Scientist: Which surface of the target, an ADF-H domain-containing protein, does this nanobody cover?

Colleague: It covers a helical face with exposed methionine, alanine and leucine side chains, plus a neighbouring strand that leads into a cluster of acidic residues. All the structures and binding effects we discuss are computed, not measured.

Scientist: The target sequence is: MSNALYSFSEETLQKLRKFRFGSARSDDVQALIYQIDKTTYEIKLDESAESPITSIEELVEELPDNSPRYVVLSYPITLKDGRKSSPLVLVYWLPPTSTQSLRMLYAAALELIREKAGVSKLIEIDDEEDFEDIEEKVL

The starting nanobody is: QVQLQESGGGLVQAGGSLRLSCAVSGIYLYGKDVYWYRQAPGKQRELVAIIERRQRAAYADSAKGRFTISRDNTKNTVYLQMDNLKPEDTAVYYCNALDRTYFYWGQGTQVTVSS

Computed backbone of the complex, before any changes:
């Protein structure tokens, strides 16, 4: 069932499409951070984050410590046999100090953003230290 | 195969209580978020309660103070205790579990609250 309460602008949808296709051709970590506008329920790029985000270290620095976020993450890896892979995942940032209302707000839209971003794997992270084993989680 | 089976619904008078169960097979609920949604006739499905993988609960404003979500990992089951029920709580209630790749849904259980 779709959630008609939430919305995306055409600009946001276009950026997600471009990210999905462009990231497949890149050897670098790339990430986009999305948030929900609490008033309009629009899912949009977090413009407070410095762009571009090209490392896990930068990503961690840009995530707020008391509010959820959605992160569309492209994580290039070289497999043991030498083949290259660039998994595209949704990171659900859900820090423990988030309010109940924010946790409900983000949980209700999670399936929708996963569909719109075109990713098939979801990784819930609630502590910066959980990023230390991200390579295992993206595979 | 993963299956979620809701039970415990029924007809109850306003002010009454019901306890819904979501029994899960095919995956372990330990380490996963589990959600209760509801959908009233002609309305959009709405999230009512969450039990997060670390056992923290959250509730919609309409449920806060009246509903309690809990988890029994030894029975691989999640519960929704609903107290002080109101006619506006009438809906089909669905449980939903988040796995890394998929959202798994149950078939729903009907709750009808008469005035």
């Amino acid at each position: 069932m779709s959630n008609a309460l939430y919305s995306f602008s055409e600009e946001t949808l276009q950026k997600l499409r471009k990210f999905r296709f462009g990231s497949a051709r890149s050897d670098d970590v790339q990430a986009l951070i999305y948030q929900i506008d609490k008033t309009t329920y629009e899912i949009k790029l977090d413009e407070s984050a410095e762009s571009p985000i090209t490392s896990i270290e930068e990503l961690v620095e840009e995530l707020p410590d008391n509010s959820p976020r959605y992160v569309v993450l492209s994580y290039p890896i070289t497999l043991k046999d030498g083949r290259k892979s660039s998994p595209l995942v949704l990171v659900y940032w859900l820090p423990p100090t988030s309010t109940q209302s924010l946790r409900m707000l983000y949980a209700a839209a999670l399936e929708l953003i996963r569909e719109k971003a075109g990713v098939s794997k979801l990784i819930e992270i609630d502590d910066e230290e959980d990023f230390e084993d991200i390579e295992e989680k993206v595979l | 195969q993963v299956q979620l089976q809701e039970s415990g619904g029924g007809l109850v008078q306003a002010g009454g209580s019901l306890r819904l169960s979501c029994a899960v097979s095919g995956i372990y609920l330990y380490g996963k978020d589990v959600y209760w949604y509801r959908q009233a006739p002609g309305k959009q499905r709405e999230l009512v309660a969450i039990i997060e993988r670390r056992q923290r609960a959250a509730y919609a404003d309409s449920a806060k103070g009246r509903f309690t979500i809990s988890r029994d990992n030894t029975k691989n089951t999640v519960y929704l205790q609903m107290d002080n029920l109101k006619p506006e709580d009438t809906a089909v209630y669905y449980c939903n579990a988040l796995d890394r790749t998929y959202f798994y849904w149950g078939q729903g259980t009907q709750v009808t609250v008469s005035s």

Numbering runs sequentially along each chain, not by an antibody scheme. Each step is compared with the incumbent, the best design so far. What does L98H, in the binder's CDR3, do?

Colleague: It is predicted to weaken binding greatly. Binder L98 rests against target L122, and with histidine there the nanobody has no reliable placement. A more polar side chain may suit that contact poorly, at least in this starting design.

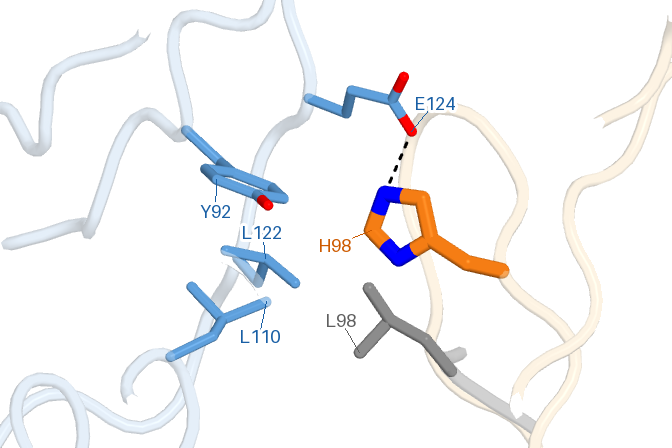
L98H is shown with the old side chain gray, the new one orange, and target Y92, L110, L122 and E124 blue. In every panel, a dashed line is a polar contact in that particular model; the text counts only contacts that most of the models share.

Scientist: What about D33N and Y35H in CDR1, together with F103Y in CDR3?

Colleague: The predicted effect is strongly negative. D33N removes a charge close to target E124, which looks helpful. However, binder Y35 covers target A107 and binder F103 lies against target L110 and E111, and both become more polar. No dependable complex emerges, and the three substitutions cannot be judged separately.

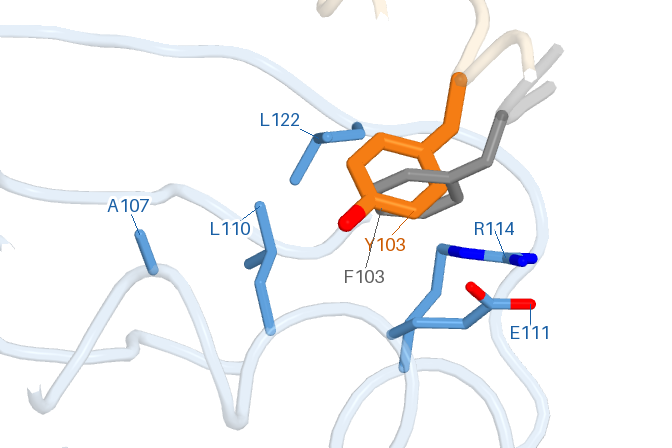
F103Y is shown beside target A107, L110, E111, R114 and L122.

Scientist: And R53I, in CDR2?

Colleague: That is predicted to weaken binding sharply. Binder R53 forms salt bridges with target E124, D126 and D130. Isoleucine is short and uncharged, so it cannot pair with this acidic cluster, which probably explains why the variant finds no convincing fit.

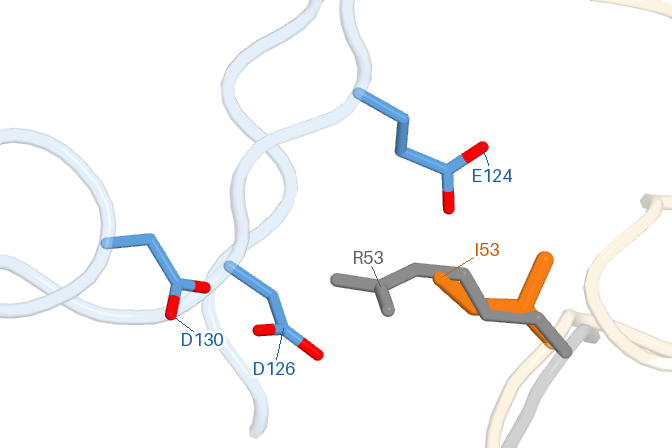
R53I appears with target E124, D126 and D130.

Scientist: How does Y35L fare on its own?

Colleague: It has a large negative predicted effect. The ring of binder Y35 lies over target A107, whereas with leucine the binding arrangement is uncertain. A small alanine leaves room for a broad ring against the helix, and being hydrophobic is apparently not enough to replace tyrosine there.

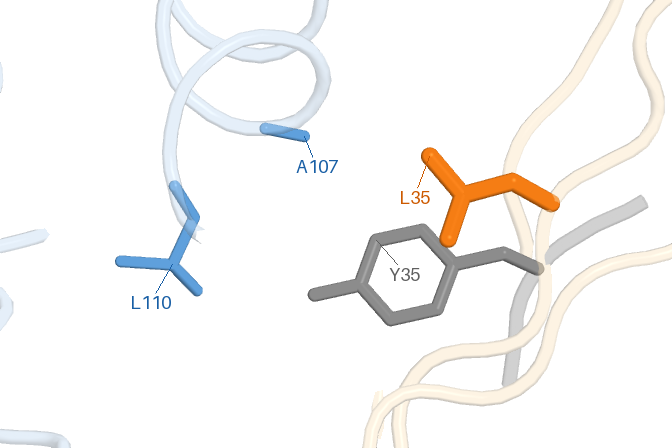
Y35L is drawn next to target A107 and L110.

Scientist: What happens with A58D in CDR2?

Colleague: Binding is predicted to weaken a great deal. Binder A58 tucks against target Q100 and M104, and the aspartate variant cannot be placed with confidence. A likely cause is the cost of pushing a larger, charged group against methionine, away from water.

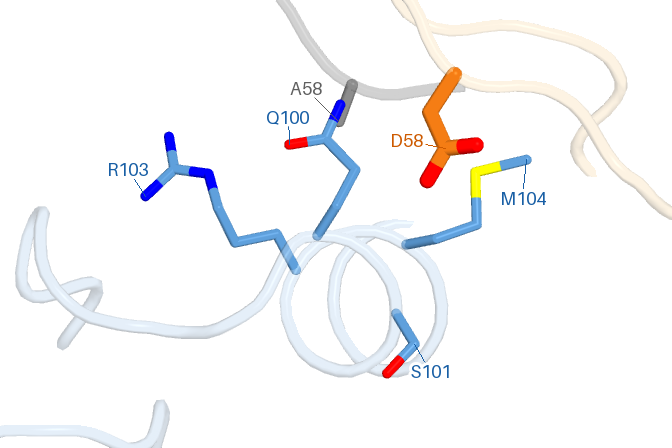
A58D is shown among target Q100, S101, R103 and M104.

Scientist: And Y59L, next door?

Colleague: The predicted effect is essentially neutral, so the starting design remains the incumbent. Binder Y59 hydrogen bonds to target Q100 through its backbone, and L59 does the same. A main-chain contact can survive a change of side chain, which plausibly accounts for the tolerance.

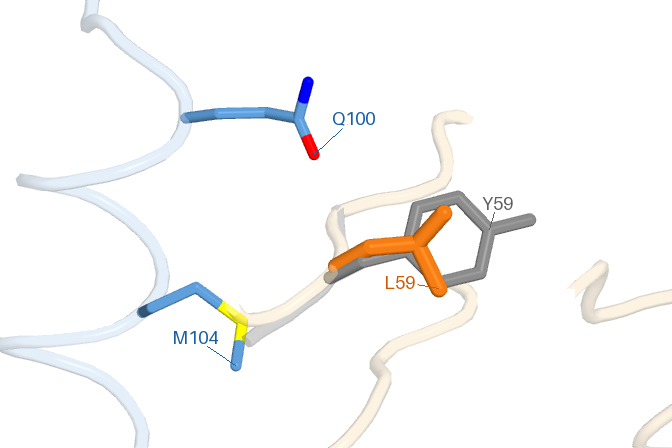
Y59L appears beside target Q100 and M104.

Scientist: What does Y102A do in CDR3?

Colleague: It is predicted to strengthen binding, and this design becomes the incumbent. Binder Y102 has no lasting contact with the target, and A102 only grazes target R114. Elsewhere, binder L98 gains a contact with target L110. Removing the bulky ring may let the loop settle closer to the helix, so the benefit seems indirect.

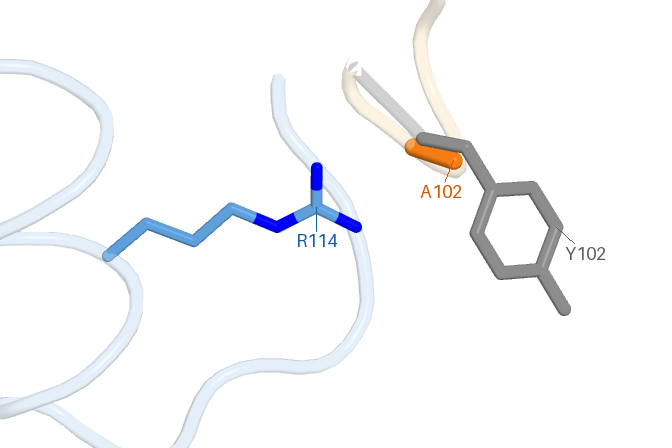
Y102A is shown with target R114.

Scientist: With Y102A carried forward, what comes of A58S?

Colleague: The predicted effect is negative and large. Alanine's fit against target Q100 and M104 gives way to an unresolved complex. Serine adds only a hydroxyl, so taken with the aspartate result, this suggests a snug site that prefers a small, nonpolar side chain.

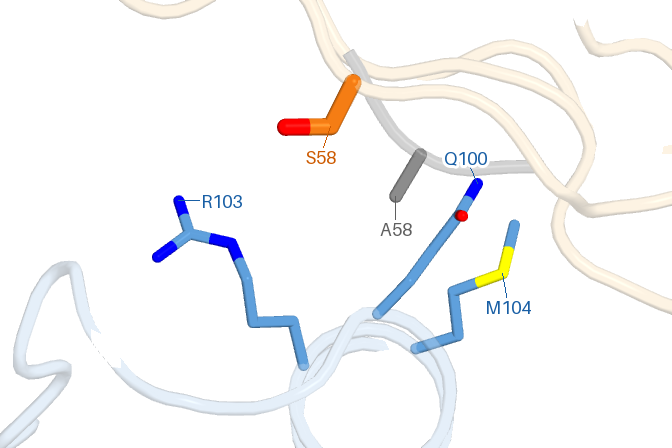
A58S is drawn with target Q100, R103 and M104.

Scientist: Suppose a step combines D33R, Y59G and F103Y, one in each CDR?

Colleague: Together they are predicted to weaken binding severely, leaving no trustworthy placement. Arginine at binder position 33 could in principle pair with target E124. But glycine may loosen the backbone that bonds to target Q100, and F103Y adds a hydroxyl to a ring now lying against target L110, E111 and R114. Any of the three could be responsible.

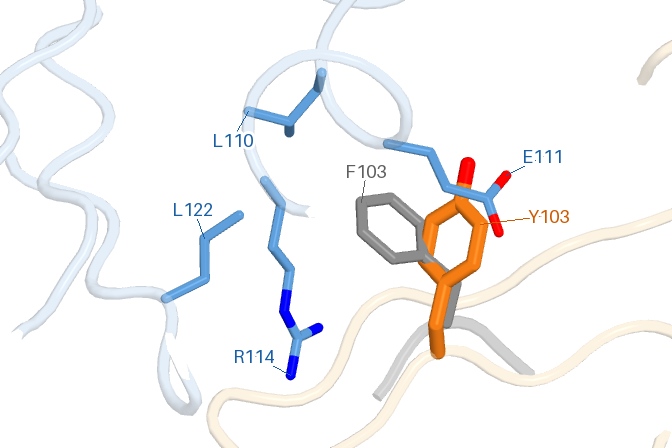
F103Y, overlaid on the earlier design's pose, is shown with target L110, E111, R114 and L122.

Scientist: How about E52H in CDR2?

Colleague: Its predicted effect is strongly negative. Binder E52 makes a salt bridge with target R103, and the histidine variant has no clear way of sitting on the target. Histidine cannot supply the negative charge, so the lost pairing is the simplest explanation.

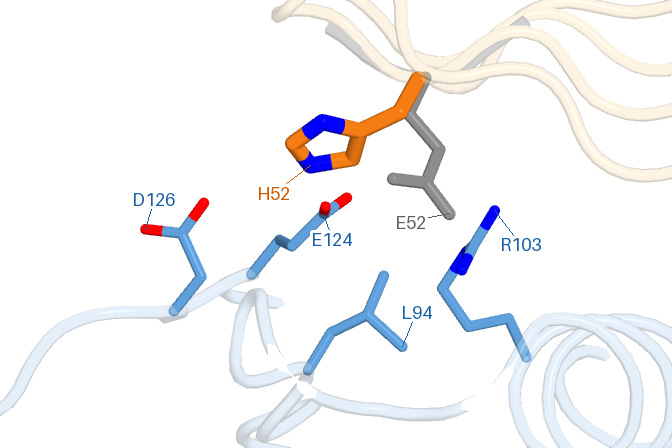
E52H, laid onto the earlier design's pose, appears with target L94, R103, E124 and D126.

Scientist: What about R56Q in CDR2, with R100Q and T101N in CDR3?

Colleague: This step is predicted to weaken binding, and the incumbent stays. Binder R56 leans on target P96 and R103 and hydrogen bonds to the P96 backbone. Q56 trades those contacts for a hydrogen bond to target R103, ending the close approach of two positive charges, while binder A57 loses its backbone bond to that same arginine.

In CDR3, Q100 keeps the backbone pairing with target L122 and avoids the like charge of target K121, but lacks arginine's hydrogen bonds to the backbone of target K137 and L139. Binder N101 retains threonine's backbone bond to target R114. The lost contacts seem to outweigh the relief from repulsion.

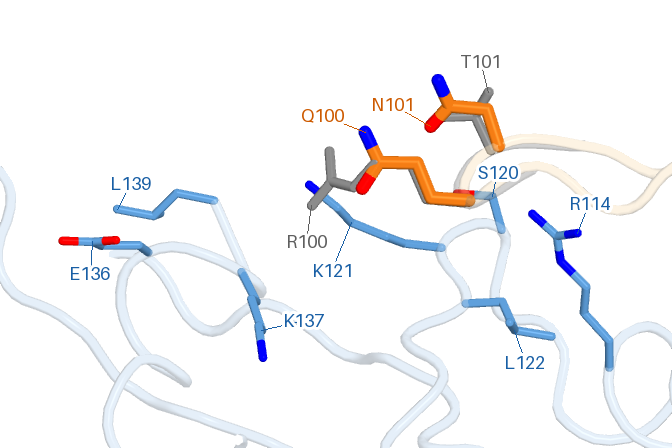
R100Q and T101N are shown near target R114, K121, L122, K137 and L139.

Scientist: And R56V and A57L in CDR2, with L98H in CDR3?

Colleague: The predicted effect is strongly positive, and all three join Y102A in the new incumbent. Binder V56 gives up the contacts with target P96 but rests against target R103 without a competing positive charge. Binder L57 lacks alanine's backbone bond to that arginine and just brushes target Q100. Binder H98 still meets target L122, though no longer L110. Elsewhere, binder E52 gains contact with target L94, and framework W105 gains a hydrogen bond to target E111.

Nonpolar contact without repulsion at position 56 may help, but no substitution can take the credit alone. L98H by itself is predicted to be very harmful in the starting design, so its effect either depends on its surroundings or is outweighed here.

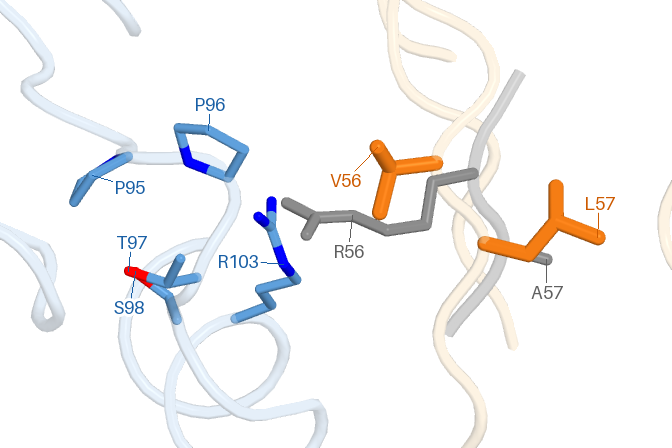
R56V and A57L are shown with target P95, P96, T97, S98 and R103.

Scientist: From there, what do H98W, R100A and F103Y do to CDR3?

Colleague: They are predicted to weaken binding substantially. Binder W98 reaches target L110 and E124 as well as L122. Binder Y103 adds a hydrogen bond to the backbone of target E111 but leaves L122. Binder A100 keeps its contact with target K121 and its backbone pairing with L122, yet loses the bonds to target K137 and L139.

Binder L57 picks up a backbone bond to target Q100, while the bonds from binder T101 to target R114 and from binder W105 to target E111 disappear. The new contacts apparently do not repay the loss of anchoring in and around CDR3.

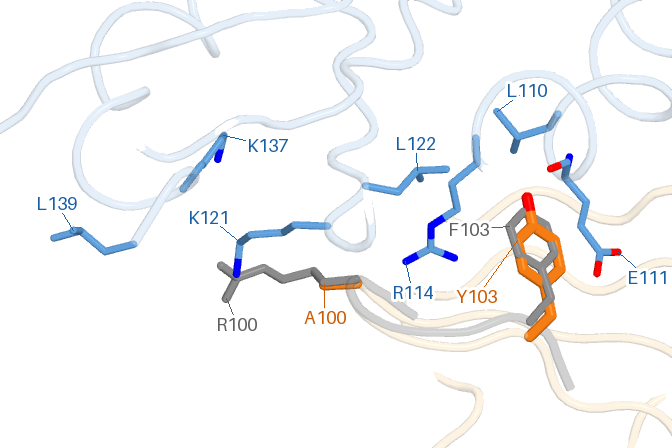
R100A and F103Y appear with target L110, E111, R114, K121, L122, K137 and L139.

Scientist: How do R53H, R54Y and A58L fare together in CDR2?

Colleague: The predicted effect is heavily negative, with no credible bound arrangement. Both binder arginines form salt bridges with target D126 and D130, and R53 also with E124. Neither replacement offers a dependable positive charge. Leucine may also crowd the space that binder A58 occupies against target Q100, R103 and M104, though this step does not separate those costs.

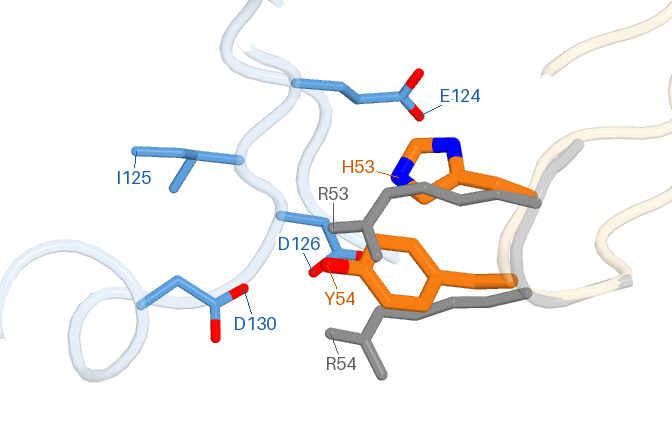
R53H and R54Y, overlaid on the earlier design's pose, are shown with target E124, I125, D126 and D130.

Scientist: What about Y35F, Y59G and A102G, across the three CDRs?

Colleague: They are predicted to weaken binding greatly, and the nanobody's position becomes uncertain. Y35F removes the hydroxyl from the ring over target A107. The glycines replace binder Y59, whose backbone bonds to target Q100, and binder A102, which skims target R114. Extra loop flexibility or the missing hydroxyl could matter, but the contacts do not settle which.

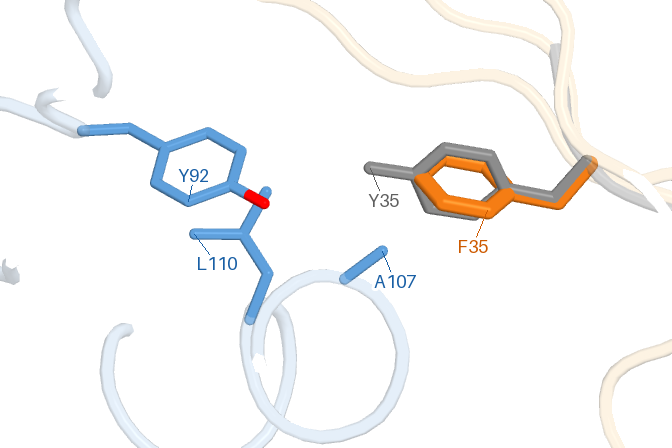
Y35F, laid onto the earlier design's pose, is drawn with target Y92, A107 and L110.

Scientist: Which design is best overall?

Colleague: The one carrying R56V, A57L, L98H and Y102A. It is predicted to bind far better than the start, with a confidently modelled interface. Its sequence is: QVQLQESGGGLVQAGGSLRLSCAVSGIYLYGKDVYWYRQAPGKQRELVAIIERRQVLAYADSAKGRFTISRDNTKNTVYLQMDNLKPEDTAVYYCNAHDRTAFYWGQGTQVTVSS

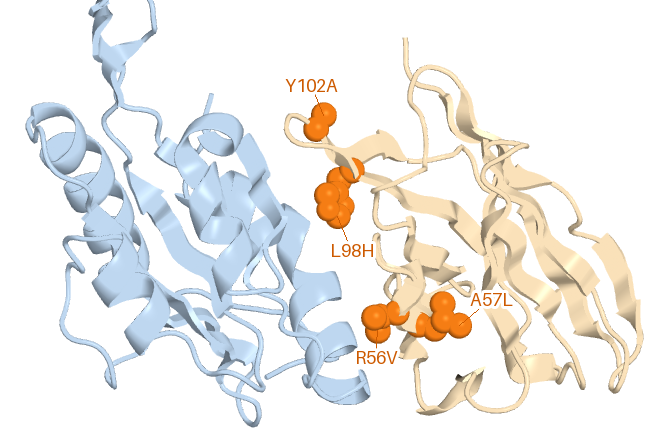
The whole final complex shows the target in pale blue, the binder in pale orange, and the side chains that differ from the start as orange spheres.

Scientist: So what does this target want from a binder?

Colleague: The predictions favor complementary charges in CDR2: binder R53 and R54 facing the target's acidic cluster of E124, D126 and D130, and binder E52 paired with target R103. Beside that arginine, the best design has a compact nonpolar valine at position 56, although that substitution never appears alone.

Along the helix, they favor tyrosine at binder position 35 over target A107 and alanine at 58 against target M104. Binder L47 and I50 add hydrophobic contact there but are never varied. In CDR3, they favor alanine over tyrosine at 102. On the weaker evidence of combined substitutions, they also favor keeping R100, which reaches the backbone at the target's C-terminus, and F103, which spans helix and strand. Binder position 59 accepts leucine, while the choice at 98 has to be judged in context.

The changes to avoid are removing the charges at binder positions 52 and 53, adding polarity or bulk at 58, and replacing the ring at 35 with leucine. Loop glycines and F103Y also deserve caution, since they occur only in combinations predicted to weaken binding.